# Antibody variants against a copper-binding protein

The target was a copper-binding protein from Alphaproteobacteria. Its binding site consisted of loops and neighbouring stretches of helix and strand, and the binder was an antibody Fv, made of heavy and light variable domains.

Target sequence: MTRSESLMLASLALTFPAATLAGQPDWSHPMPVHVDLSSFKFAPATIRLKAGQPVLLHLVNASSGGHDFTAKDFFAAASVRSSDAAKISKGSIEVAGHQSAEVALVPKAGRYSLRCSHAFHSTLGMKGTILVQ

Starting antibody: VH: EVQLVQSGAEVKKPGESLKISCKGSGYTNTNYFIGWVRQMPGKGLEWMGIIIMENGVARYSPSFQGQVTISADKSITTAYLQWSSLKASDTAMYYCARDDSNTRSGFDHWGQGTLVTVSS VL: DIVMTQTPLSSPVTLGQPASISCRSSQSLVLSDGVNLLYWLQQRPGQPPRLLIYEASNRYSGVPDRFSGSGAGTDFTLKISRVEAEDVGVYYCMQTFQLPVTFGGGTKVEIK

All structures and binding outcomes here were computed, and none was checked by experiment. Residues are numbered sequentially along each chain, without an antibody numbering scheme. Each variant was compared with its parent sequence, the best design up to that point.

1. Mutating light valine 101 to aspartate appeared to impair predicted binding severely. The valine had rested against target Phe120, whereas the variant could not be placed on the target with any confidence. A charged carboxylate was probably a poor neighbour for that nonpolar ring, and valine stayed.

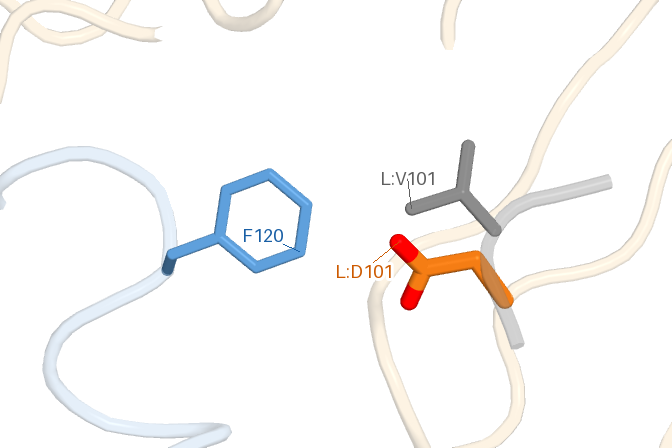
Light valine 101 to aspartate beside target Phe120, with the old side chain in gray, the new one in orange and target residues in blue. Throughout, dashed lines are the polar contacts of just the one model drawn; a bond that most other predictions lack is treated as absent in the text.

2. With heavy threonine 30 changed to valine, modelled engagement with the target likely intensified. The threonine had only grazed target Ser64, and the valine made no lasting contact, but heavy Glu54 gained a hydrogen bond to the backbone of that serine. The benefit therefore seemed indirect. This variant became the parent sequence.

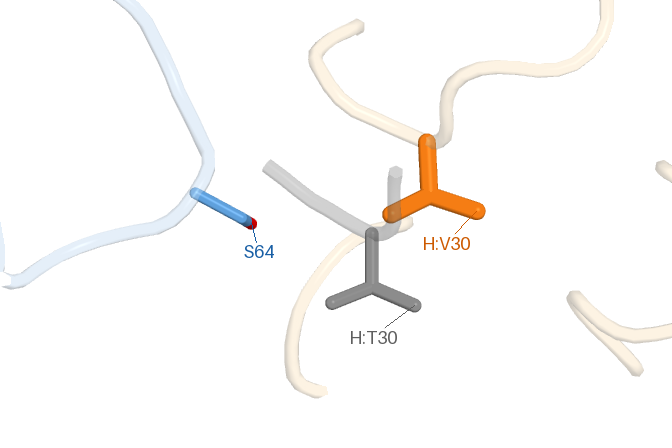
Heavy threonine 30 to valine, near target Ser64.

3. Changing light phenylalanine 97 to tyrosine made predicted binding no different. Either ring merely brushed target Thr123, so the added hydroxyl apparently found nothing useful to do. The parent sequence kept phenylalanine.

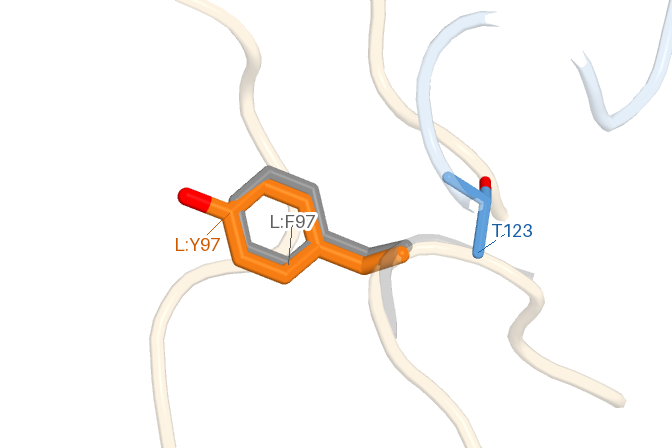
Light phenylalanine 97 to tyrosine, near target Thr123.

4. The heavy aspartate 99 to serine variant was predicted to bind far more strongly than the parent sequence. Both side chains lay against target Phe120, while nearby heavy Ser101 exchanged a packing contact with target His121 for a hydrogen bond. Shielding a charge from water is costly, so a small neutral residue plausibly suited this spot beside an aromatic ring better. The mutation was carried forward.

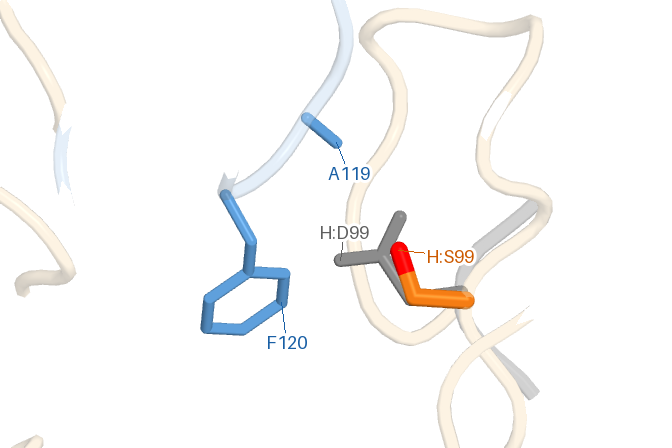
Heavy aspartate 99 to serine, with target Ala119 and Phe120.

5. For light aspartate 33 to serine, computed affinity was far lower than that of the parent sequence. The aspartate had pressed against target Lys72 and Arg115 and formed a salt bridge with the arginine. Serine only skimmed target Ser113 and Arg115. Losing the negative charge opposite this basic patch was the likely cause, and aspartate was retained.

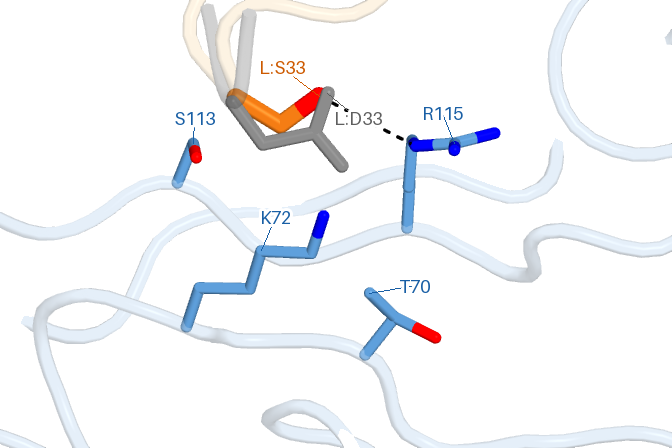
Light aspartate 33 to serine, with target Thr70, Lys72, Ser113 and Arg115.

6. Mutating heavy serine 101 to tryptophan appeared to have little effect on predicted binding. The large ring reached target Phe40, Gly65 and His67 and hydrogen-bonded to the backbone of target Gly66. This position kept its backbone hydrogen bonds to target His118 and His121, but the serine's side-chain bond to His121 went, as did the bond from heavy Glu54 to target Ser64. Gains and losses may have cancelled, and serine stayed.

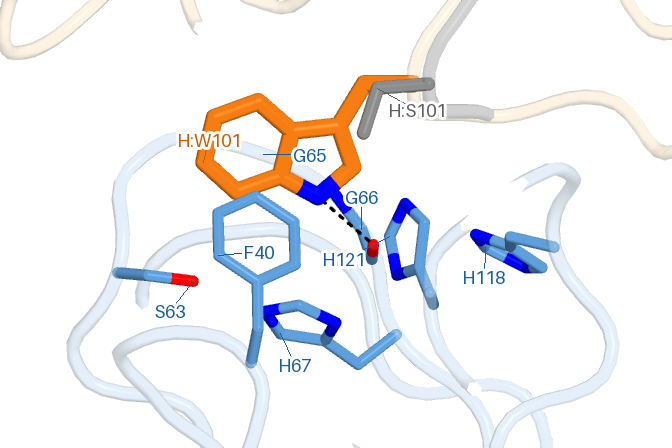
Heavy serine 101 to tryptophan, among target residues including Phe40, Gly66, His118 and His121.

7. After heavy threonine 103 became asparagine, modelled engagement likely remained steady. Both residues formed a backbone-to-backbone hydrogen bond with target Ala119. Such a bond uses no side-chain atoms, which may explain the tolerance. The mutation was not kept.

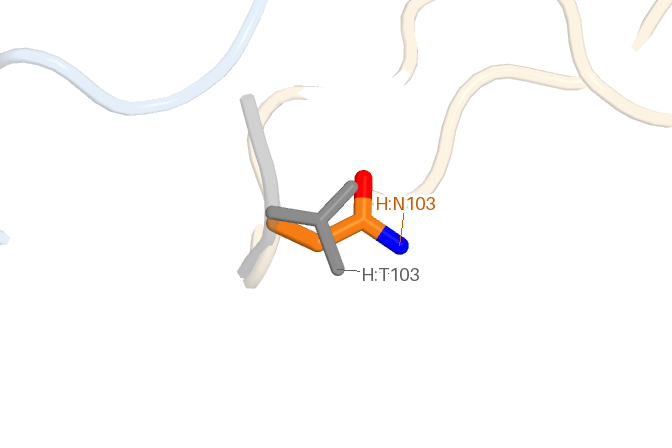
Heavy threonine 103 to asparagine in close-up.

8. Swapping heavy isoleucine 52 to leucine left expected binding about the same. Isoleucine had touched target Phe40 and Leu124, while leucine, equally nonpolar but differently branched, reached only Phe40. The contact with Leu124 seemed dispensable here, and the parent sequence was unchanged.

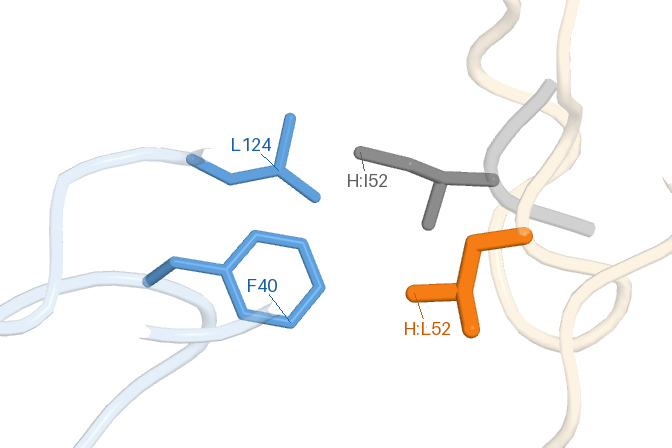
Heavy isoleucine 52 to leucine, with target Phe40 and Leu124.

9. The heavy phenylalanine 33 to leucine variant was predicted to bind about as strongly as the parent sequence. The ring had nestled among target Phe40, Phe120, His121 and Leu124. Leucine held on to Phe40 alone, and heavy Ser101 lost a hydrogen bond to target His121. The contacts did not explain why these losses cost so little. Phenylalanine remained.

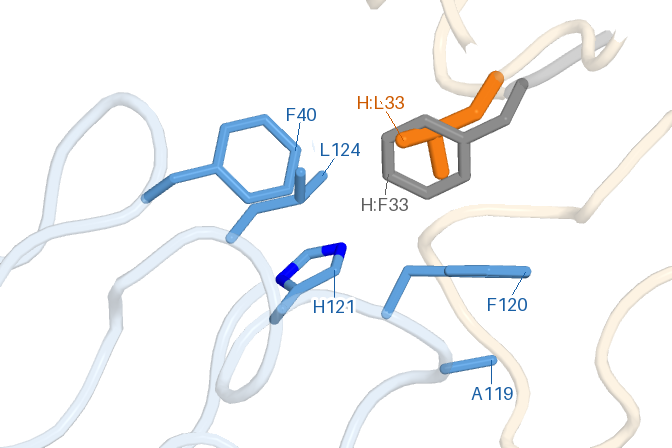
Heavy phenylalanine 33 to leucine, with target Phe40, Phe120, His121 and Leu124.

10. For light leucine 31 to glutamate, computed affinity was higher than that of the parent sequence. Glutamate preserved the leucine's packing against target Arg115 and added a hydrogen bond to target Ser122 and a salt bridge with target Lys127. Nearby, light Asp33 gained contact with target Thr70 and a backbone hydrogen bond to target Lys72, although light Ser32 lost its bond to target Ser113. Another acid probably complemented this positively charged surface, and the variant became the parent sequence.

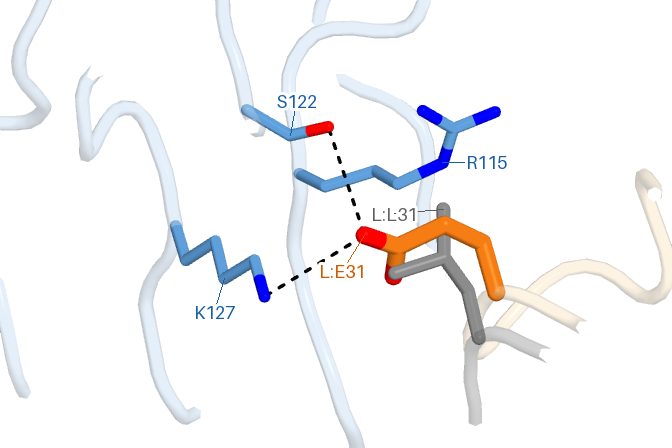
Light leucine 31 to glutamate, with target Arg115, Ser122 and Lys127.

11. Heavy phenylalanine 33 to leucine, tried on the new parent sequence, appeared to have no real effect on predicted binding. Its contacts again shrank to target Phe40. This time heavy Asn31 gained a hydrogen bond to the backbone of target Ser64 and heavy Arg59 settled against target Leu124, while light Asp33 let go of target Lys72. These adjustments may have balanced out, and phenylalanine stayed.

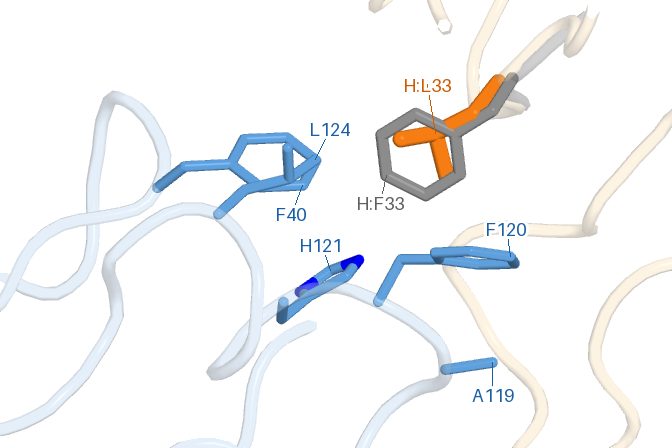
Heavy phenylalanine 33 to leucine, surrounded by target Phe40, Ala119, Phe120, His121 and Leu124.

12. With heavy serine 99 changed to tryptophan, modelled engagement likely faded sharply. Tryptophan touched target Ala119 as well as the serine's partner, target Phe120. Light Leu99 and Val101 came into contact with Phe120, but heavy Phe107 lost its hold on that ring. The bulky indole probably crowded the pocket and disturbed its fit, and serine was retained.

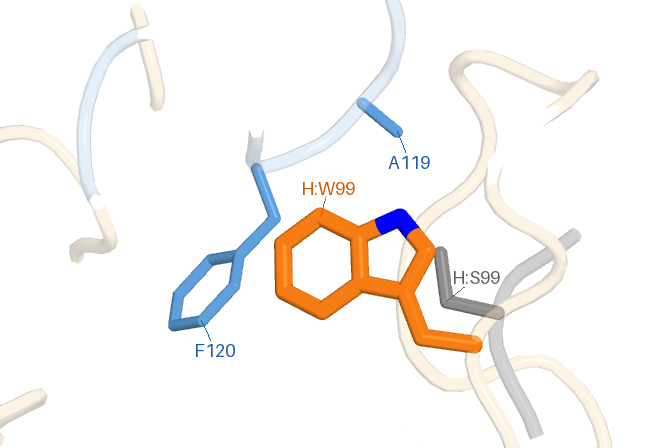
Heavy serine 99 to tryptophan, with target Ala119 and Phe120.

13. Changing heavy asparagine 102 to histidine made no appreciable difference to predicted binding. Histidine reproduced the asparagine's hydrogen bond to the backbone of target Gly66 and also leaned on target Gly65. Either polar side chain seemed able to do the job, and asparagine stayed.

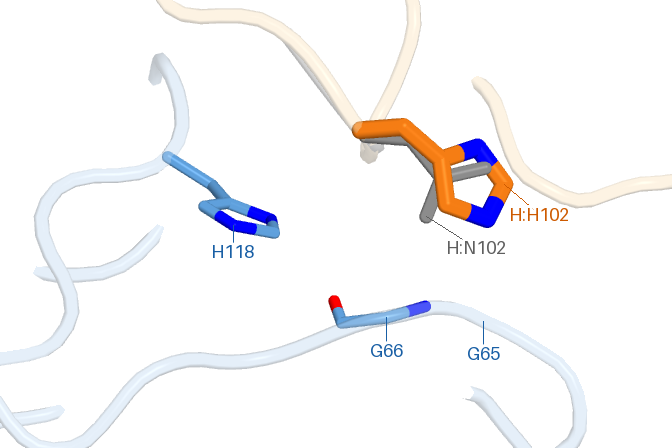
Heavy asparagine 102 to histidine, with target Gly65, Gly66 and His118.

14. The heavy arginine 59 to tryptophan variant was expected to bind about as strongly as the parent sequence. Where arginine had scarcely reached target Leu124, tryptophan sat against it, and light Leu99 joined in. However, light Asp33 lost its packing and backbone hydrogen bond with target Lys72, perhaps offsetting the gain. The mutation was not carried forward.

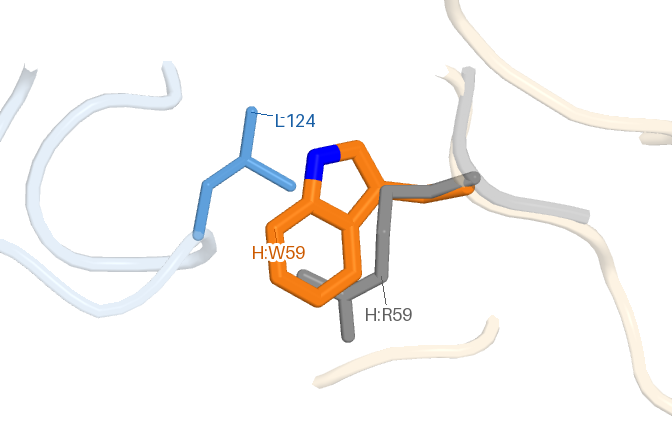
Heavy arginine 59 to tryptophan, beside target Leu124.

The best design overall was variant 10, which combined heavy threonine 30 to valine, heavy aspartate 99 to serine and light leucine 31 to glutamate. It was predicted to bind far better than the starting antibody, with a confidently modelled interface.

Final antibody: VH: EVQLVQSGAEVKKPGESLKISCKGSGYTNVNYFIGWVRQMPGKGLEWMGIIIMENGVARYSPSFQGQVTISADKSITTAYLQWSSLKASDTAMYYCARSDSNTRSGFDHWGQGTLVTVSS VL: DIVMTQTPLSSPVTLGQPASISCRSSQSLVESDGVNLLYWLQQRPGQPPRLLIYEASNRYSGVPDRFSGSGAGTDFTLKISRVEAEDVGVYYCMQTFQLPVTFGGGTKVEIK

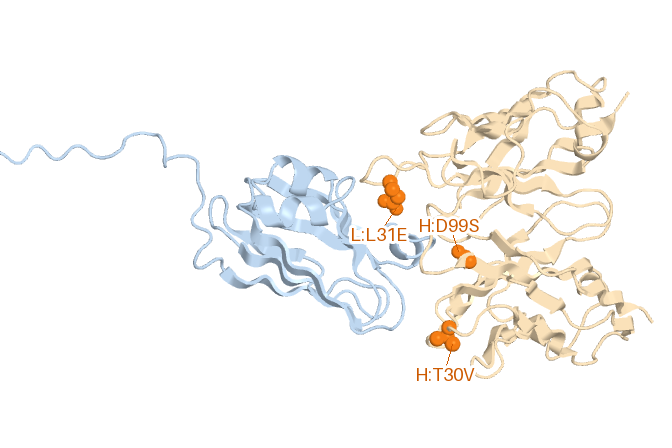
The whole final complex, with the target in pale blue, the antibody in pale orange and side chains that differ from the start as orange spheres.

Taken together, the predictions favored an uncharged, uncrowded pocket around target Phe120, lined by heavy Phe33, Ile50, Ser99 and Phe107 and light Thr96. At heavy position 99, small neutral serine fared far better than aspartate or tryptophan. Opposite target Lys72, Arg115 and Lys127, they favored acidic side chains, namely light Glu31 and Asp33. Valine was also preferred to threonine at heavy position 30, apparently indirectly.

Heavy residues 101 to 103 supplied hydrogen bonds, mostly involving backbone atoms, and tolerated the mutations tried. So did heavy positions 33, 52 and 59 and light position 97, and extra contact alone brought no predicted gain. The things to avoid were negative charge at heavy 99 or light 101, bulk at heavy 99, and loss of the acid that pairs with target Arg115.